# Pairing a nanobody loop with a strand of a bacterial monooxygenase

An exposed β-strand poses two chemical problems for a binder. Its backbone offers hydrogen bonds only to a partner chain held in the correct register, and its side chains, here a mixture of acidic, basic, polar and aliphatic groups, must be accommodated at the same time. The target was a bacterial antibiotic biosynthesis monooxygenase, and the binder was a nanobody (VHH). All structures and effects described here came from structure prediction rather than measurement, and real binding may differ.

Target sequence: MTEPRLVIWVEFTLQPGTREQFLDSVKRNAASSVQGEPGCRRFDVMVPQDGEDTVNLYEIYDDEAAFQAHLQTPHFAKFKSTVTEMILDQKIARLNVWENV

Starting nanobody sequence: QVQLVESGGGLVQAGGSLRLSCGASGTISKIDEMGWYRQASGKQRELVASITSDDSTNYADSVKGRFTISRDNAKNTVYLQMNSLKPEDTAVYYCKADLKRDGTEYQYWGQGTQVTVSS

Folding the sequences together gives this model.
């Protein structure tokens, strides 16, 4: 019995001038998630090629329970408290992996 | 894209009242929840009050009985009536809107409005 992995796609729009500080925090959260959470398979931090105030995340978890466990970690809590004031807008989409080639 | 604009902040003496407004504009789907958060200098941003599209409300314990959140759905506007203000209510007050469209969750923040309560 095989269930598809859960993809979390995040788009942040940030206060002008805060992206570098945001990236420093989110890269620590990403590293801690992959290294310390059995259910976190991938956590990519990306910037648009031409944008200055946005950051995108591509995250893969075993399932929704693994994502909920991520939200309860100390490293996520620290990330959230550090960056909340930098965020103007946030979009979170959930996707299932359809095909893993 | 949704923009949130707060108004109504200012300087008031302890015991006084202020009414904050937050208007949502732009390309607007039905907003599922709107609320007010505040951040005092050196502290983390905290929930003050929120209201859902079905008029369910939630209040921080520190403001219960003094603050009232309300909404005007026709204008996509949320209000915070703040009575019996105390110096500890001094903070920047931020409006937040949450909506879900086509299975995707969106969150928007306003720029904030300063509330200062003098003793």
């Amino acid at each position: 019995m095989t269930e598809p992995r859960l993809v979390i796609w995040v788009e942040f729009t940030l206060q002008p001038g805060t992206r570098e500080q945001f990236l420093d925090s989110v890269k620590r959260n990403a590293a801690s998630s992959v290294q310390g959470e059995p259910g976190c398979r991938r956590f990519d931090v990306m910037v648009p090629q031409d944008g200055e105030d946005t950051v995108n995340l591509y995250e893969i978890y075993d399932d929704e329970a693994a994502f909920q466990a991520h939200l309860q970690t100390p490293h996520f809590a620290k990330f959230k408290s550090t960056v909340t004031e930098m965020i103007l807008d946030q979009k979170i989409a959930r996707l299932n992996v359809w095909e893993n080639v | 894209q949704v923009q949130l604009v707060e108004s109504g902040g200012g300087l008031v003496q302890a015991g006084g009242s202020l009414r904050l407004s937050c208007g949502a504009s732009g390309t607007i789907s039905k907003i599922d929840e709107m609320g007010w958060y505040r951040q005092a200098s050196g502290k983390q941003r905290e929930l003050v009050a929120s209201i859902t599209s079905d008029d369910s409300t939630n209040y921080a314990d520190s403001v219960k009985g003094r603050f009232t959140i309300s909404r005007d759905n026709a204008k996509n506007t949320v209000y915070l009536q703040m009575n019996s203000l105390k110096p500890e209510d001094t903070a920047v007050y931020y409006c937040k809107a949450d909506l879900k469209r086509d299975g995707t969750e969106y969150q928007y923040w306003g720029q904030g409005t300063q509330v200062t309560v003098s003793s």

Residues are numbered sequentially along each chain, not by an antibody scheme. In the starting model, the nanobody's CDR3 loop and the following framework residue, W109, ran along target residues L88 to R94. Nanobody residues E105, Q107 and W109 formed backbone hydrogen bonds with target I92, Q90 and L88, respectively, while framework residues Q39 and R45 met target E85 on a nearby helix. Each mutant was made from, and compared with, the best design so far, termed the parent.

## Y108H

The first substitution replaced CDR3 residue Y108, which lay against target D89, with histidine. Predicted affinity rose sharply, and the mutant became the parent. H108 preserved the packing and added a hydrogen bond to D89. The compact imidazole probably placed a donor within reach of the carboxylate where the longer tyrosine could not.

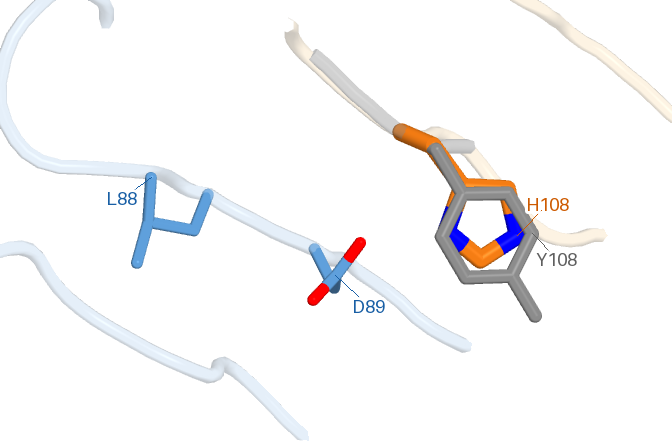
Y108H beside target L88 and D89, with the old side chain in gray, the new one in orange and target residues in blue. Throughout, dashed lines are the polar contacts of just the one model drawn; the discussion ignores those that don't recur across predictions.

## T104N and Y106M

In CDR3, T104 rested on target K91 and A93, and Y106 on K91. With asparagine and methionine in their places, the predicted verdict on binding was strongly unfavorable, and the parent was kept. Both new residues retained those contacts, and nanobody Q107 gained packing against target Q90. The contacts therefore did not explain the loss, and neither substitution could be singled out.

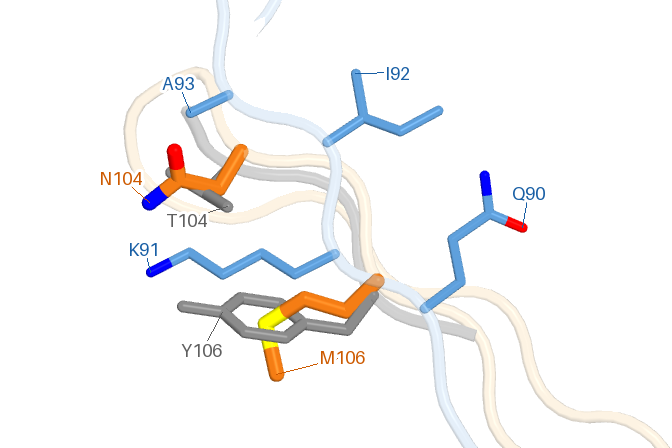
T104N and Y106M with target Q90, K91, I92 and A93.

## G103S

CDR3 residue G103, which had no consistent contact with the target, was changed to serine. Mutant and parent tied in predicted binding, so the substitution was not retained. S103 only grazed target I92 and R94, apparently too lightly to matter.

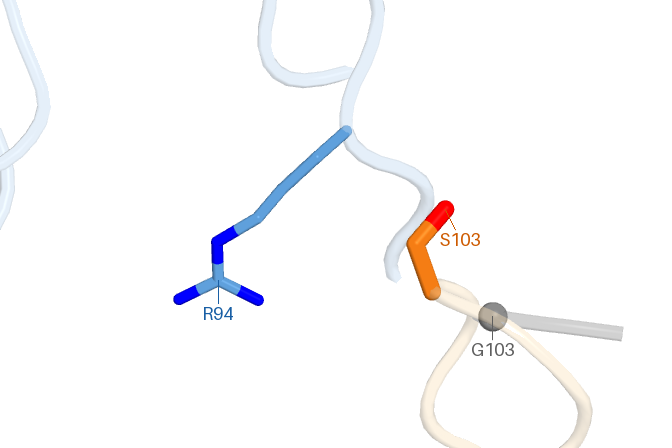
G103S near target R94.

## E105S

Nanobody E105 paired with target I92 through its backbone and formed a salt bridge with target R94. Replacing it with serine hurt predicted binding, and the parent stood. The backbone bond survived, but the salt bridge disappeared, as did the packing of nanobody W109 on target L88. A short, neutral side chain was probably a poor replacement for a carboxylate facing an arginine.

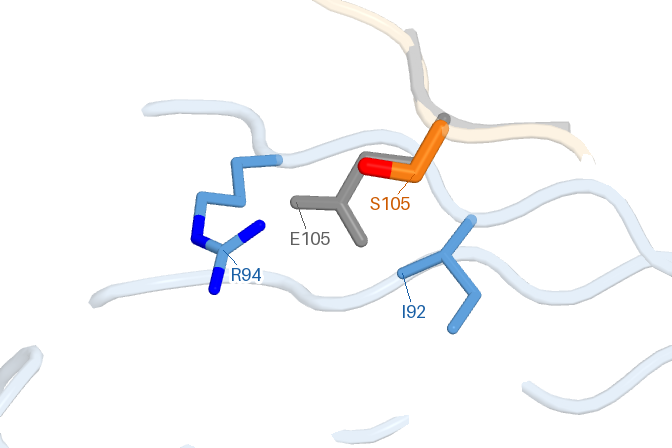
E105S with target I92 and R94.

## Y106D and H108G

This mutant exchanged Y106, the neighbor of target K91, for aspartate, and H108, the hydrogen-bonding partner of target D89, for glycine. Predicted affinity fell steeply, and the pair was discarded. The nanobody could no longer be placed reliably on the target. Removing two rings and loosening the backbone plausibly outweighed any attraction between aspartate and lysine.

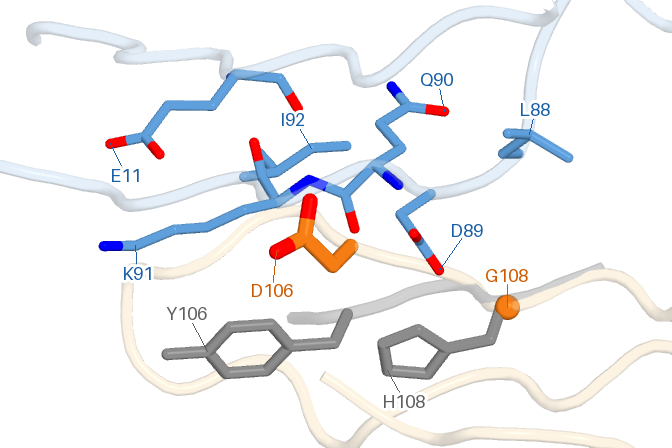
Y106D and H108G, laid onto the parent's pose, with target E11, L88, D89, Q90, K91 and I92.

## Y106V

Here Y106 alone was replaced, putting valine where the ring had met target K91. The computed verdict on binding was strongly unfavorable, and the parent remained. No dependable binding orientation emerged. Although valine suits β-strands, it was probably too short to cover the lysine's hydrocarbon chain as an aromatic ring can.

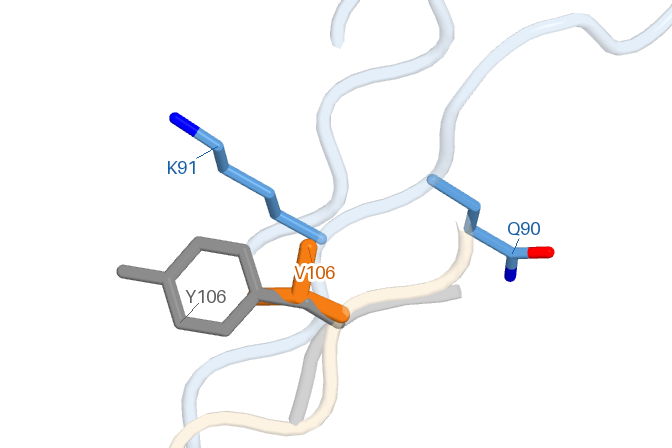
Y106V with target Q90 and K91.

## Y106W

The same tyrosine, packed against target K91, was next changed to tryptophan. In predicted binding, the advantage went to the parent, which was kept. W106 still lay against K91, and the penalty was smaller than with valine. This suggested that an aromatic face was useful, but that tyrosine's particular shape or hydroxyl suited the position better.

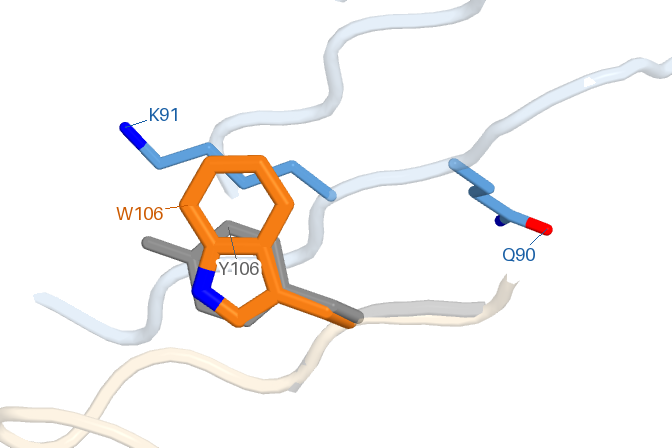
Y106W with target Q90 and K91.

## E105R

Arginine was substituted for E105, the residue bonded to the backbone of target I92 and salt-bridged to R94. The change severely hurt predicted binding and was rejected. The modelled complex became uncertain. Reversing the charge presumably turned attraction to R94 into repulsion, which would explain why arginine cost more than serine.

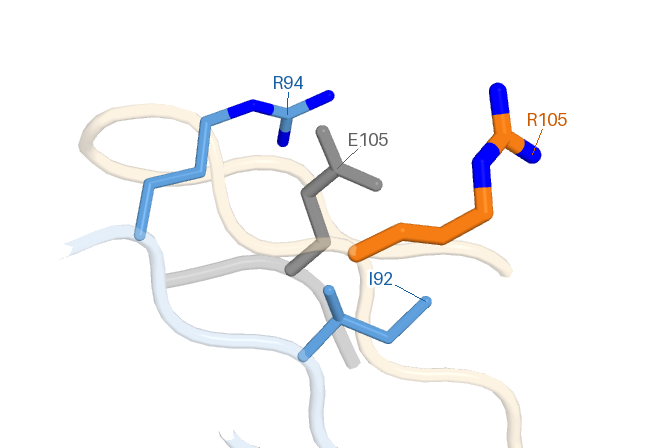
E105R, laid onto the parent's pose, with target I92 and R94.

## E105T and Y106I

Two β-branched residues were introduced: threonine for E105, which engaged target I92 and R94, and isoleucine for Y106, which touched K91. Predicted affinity dropped far below that of the parent, which stayed in place. The model settled on no trustworthy arrangement. Losing both the carboxylate and the ring was a likely cause, although their shares could not be separated.

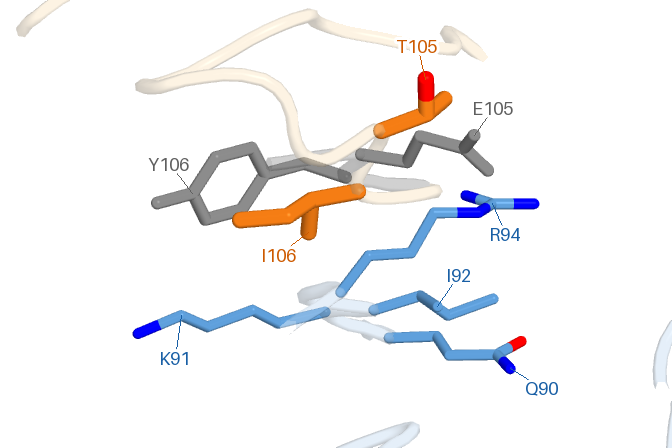
E105T and Y106I, laid onto the parent's pose, with target Q90, K91, I92 and R94.

## T104F

Nanobody T104, in contact with target K91 and A93, was changed to phenylalanine. The predicted effect on binding was highly unfavorable, and the substitution was dropped. F104 touched the same two residues, so the contacts offered no explanation. The bulky ring may have fitted poorly, or threonine may have helped to shape the loop.

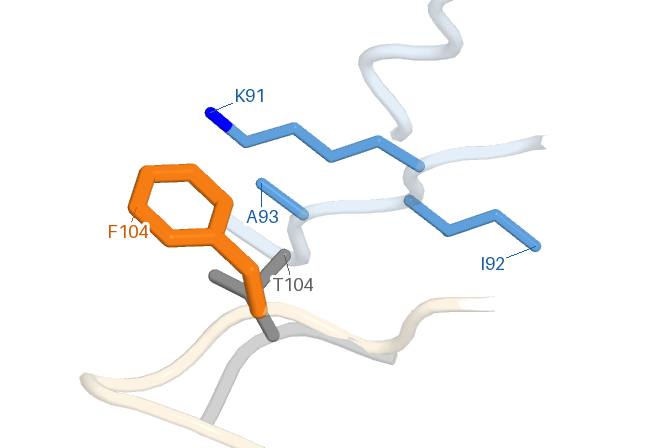
T104F with target K91, I92 and A93.

## T104V and Q107D

Valine replaced T104, beside target K91 and A93, while aspartate replaced Q107, whose backbone paired with target Q90. The parent held a large advantage in predicted binding and was retained. The mutant's position on the target was unresolved. Valine mimics threonine's shape without its hydroxyl, and aspartate is a poor strand former, so either substitution could have disturbed the pairing.

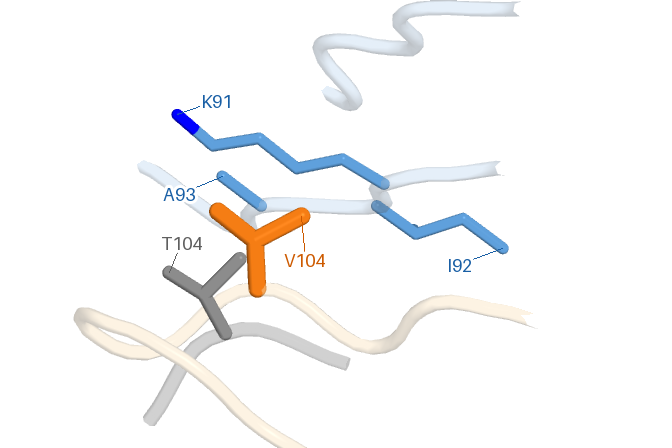
T104V, laid onto the parent's pose, with target K91, I92 and A93.

## T104S and E105H

This mutant placed serine at T104, which lay on target K91 and A93, and histidine at E105, the partner of I92 and R94. Together they greatly harmed predicted binding, and neither was kept. No reliable complex was obtained. The missing negative charge probably contributed, and the loss of threonine's branching may have added to the damage.

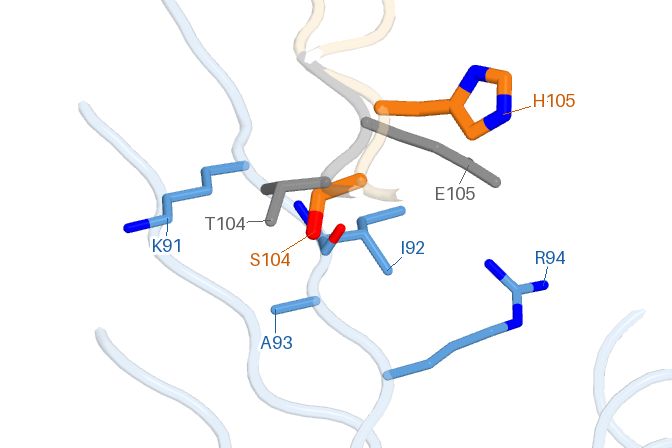
T104S and E105H, laid onto the parent's pose, with target K91, I92, A93 and R94.

## E105H and Y106W

Histidine at 105 was then combined with tryptophan at 106, replacing the nanobody residues that faced target I92, R94 and K91. Computed affinity went far down, leaving the parent unchanged. The binding orientation was again in doubt. Because Y106W alone had kept its contact at a smaller cost, removing the glutamate probably deepened the loss.

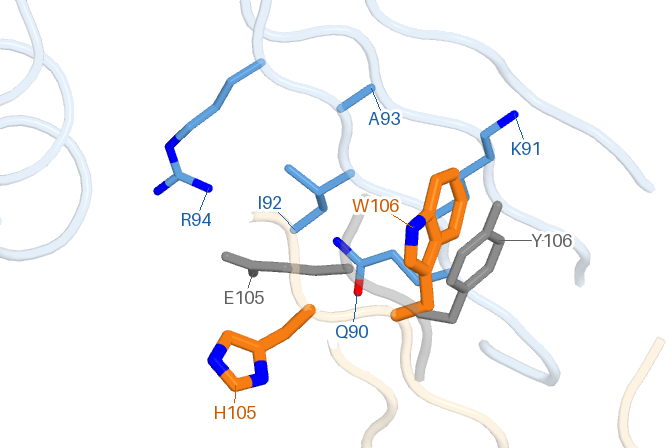
E105H and Y106W, laid onto the parent's pose, with target Q90, K91, I92, A93 and R94.

## T104L and Y106R

T104 and Y106 both touched target K91, with T104 also reaching A93; they became leucine and arginine. The predicted verdict on binding was strongly negative, and the pair was set aside. The model could not dock this mutant convincingly. Arginine would have brought a positive charge next to K91, although leucine's extra bulk may also have interfered.

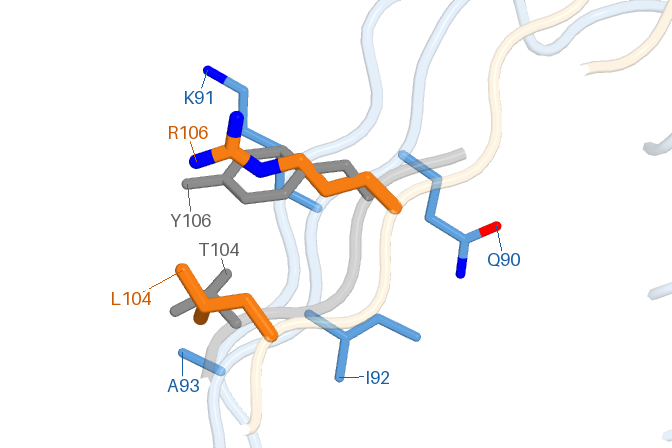
T104L and Y106R with target Q90, K91, I92 and A93.

## G103S and Q107M

Serine was again substituted for G103, which lacked a stable target contact, now alongside methionine for Q107, which met target Q90 through its backbone. This time the mutant had the advantage in predicted binding, and it became the parent. M107 kept the backbone bond and added packing on Q90, while S103 lay against target R94 and formed a backbone hydrogen bond to it. Since G103S alone had been neutral, the gain probably required methionine, either for its own flexible, nonpolar contact or in cooperation with the serine.

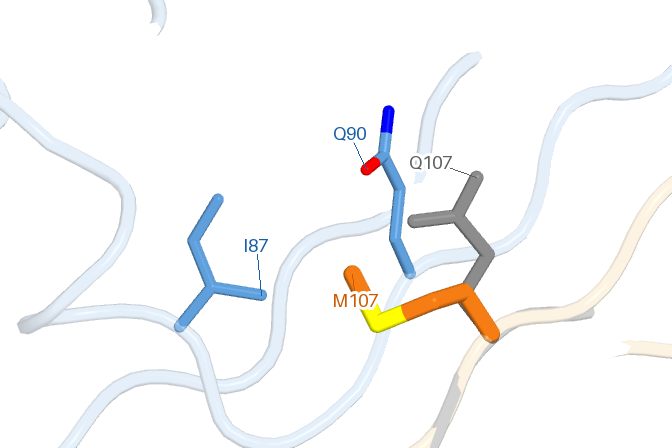
Q107M with target I87 and Q90.

## S29F and D102G

Neither S29 in CDR1 nor D102 in CDR3 made lasting contact with the target. Changing them to phenylalanine and glycine helped predicted binding, and both were carried into the new parent. The new residues also lacked steady contacts, so the interface did not account for the gain. An indirect effect on loop conformation was possible, but could not be assigned to either substitution.

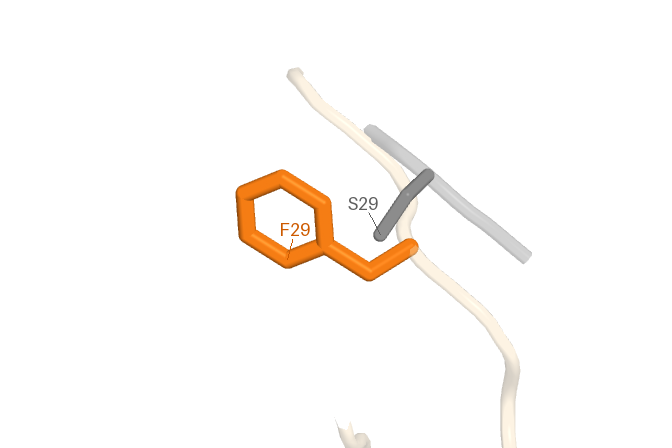
S29F, with no target residue close enough to be drawn.

## E105F

In this parent, E105 still bonded to the backbone of target I92 and paired with R94. Substituting phenylalanine lowered predicted affinity, and the glutamate was kept. F105 preserved the backbone bond and packed against I92, but the salt bridge was gone. The added hydrophobic contact apparently did not compensate for the lost ion pair.

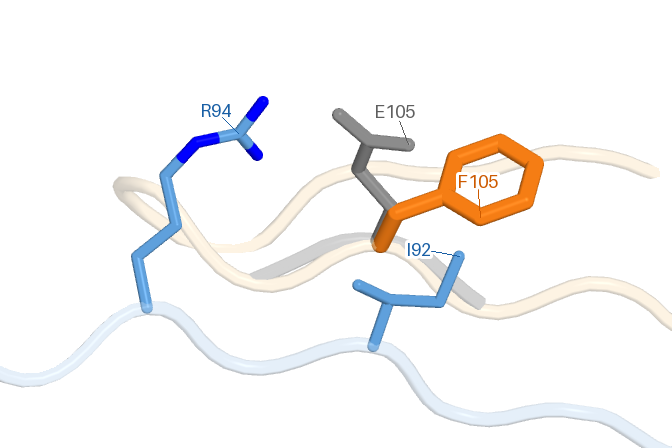
E105F with target I92 and R94.

## T104F and H108N

Phenylalanine replaced T104, next to target K91 and A93, and asparagine replaced H108, which both packed on and hydrogen-bonded to target D89. The computed verdict on binding was very unfavorable, and the parent was retained. F104 kept threonine's contacts, whereas N108 held the hydrogen bond but lost the packing. Nanobody S103 traded its earlier contacts with target R94 for a bond between the two backbones. T104F had been very costly by itself in an earlier parent, so the effect of H108N remained uncertain.

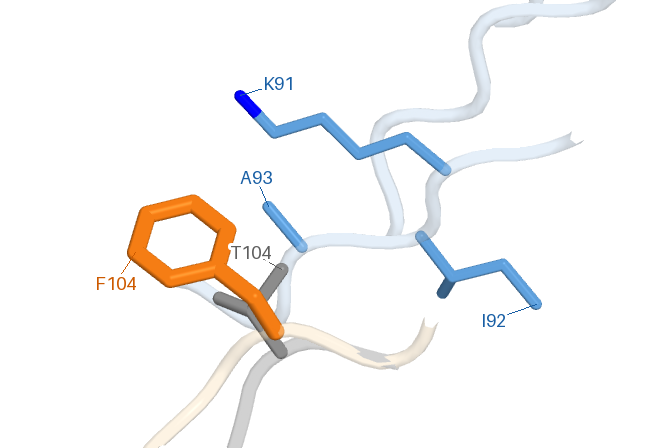
T104F with target K91, I92 and A93.

## E105P and Y106R

Proline was substituted for E105, the partner of target I92 and R94, and arginine for Y106, beside K91. The combination badly hurt predicted binding and was not adopted. No credible placement was found. Proline lacks both a carboxylate and a backbone amide hydrogen for strand pairing, and arginine may have been repelled by K91.

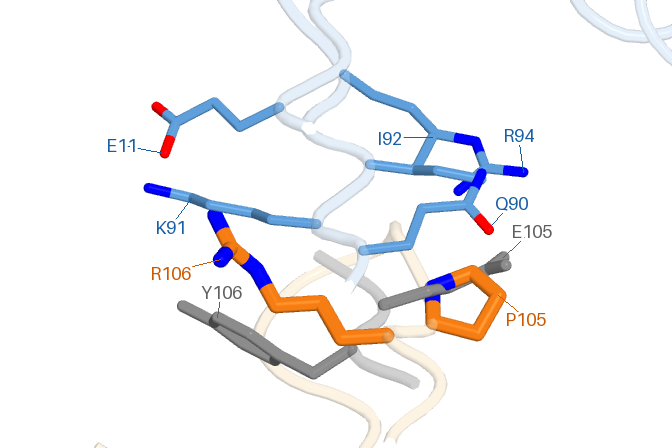
E105P and Y106R, laid onto the parent's pose, with target E11, Q90, K91, I92 and R94.

## The resulting design

The best design overall carried S29F, D102G, G103S, Q107M and Y108H. Its predicted binding was far better than that of the starting nanobody, and its interface was modelled with confidence.

Final nanobody sequence: QVQLVESGGGLVQAGGSLRLSCGASGTIFKIDEMGWYRQASGKQRELVASITSDDSTNYADSVKGRFTISRDNAKNTVYLQMNSLKPEDTAVYYCKADLKRGSTEYMHWGQGTQVTVSS

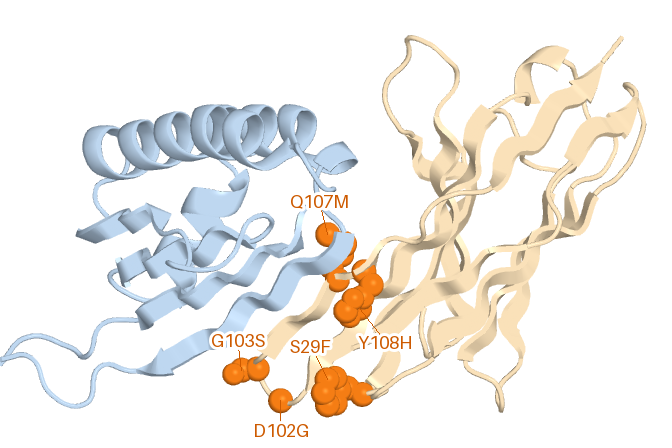
The whole final complex, with the target in pale blue, the nanobody in pale orange and side chains that differ from the start as orange spheres.

## What this target asks of a binder

The predictions favored a binder that paired with the target strand, with nanobody positions 105, 107 and 109 bonded to the backbones of target I92, Q90 and L88. Framework residues Q39 and W109 also met target E85 and T84, respectively, but were never varied.

Along this register, the preferred side chains were glutamate at 105, opposite target R94; tyrosine at 106, against K91; and histidine at 108, which both packed on and hydrogen-bonded to D89. Threonine remained the best choice at 104, beside K91 and A93, although only phenylalanine was tested there in isolation. Methionine at 107 and serine at 103 were favored as a pair, adding contacts with target Q90 and R94. F29 and G102 were likewise favored together, for reasons the contacts did not reveal.

The predictions argued against removing or reversing the negative charge at 105, replacing the tyrosine at 106 with a small aliphatic residue or a larger ring, and placing a bulky aromatic group at 104. Keeping the same contacts did not guarantee the same predicted affinity, which suggested that the shape and charge of each side chain mattered as much as the residue it touched.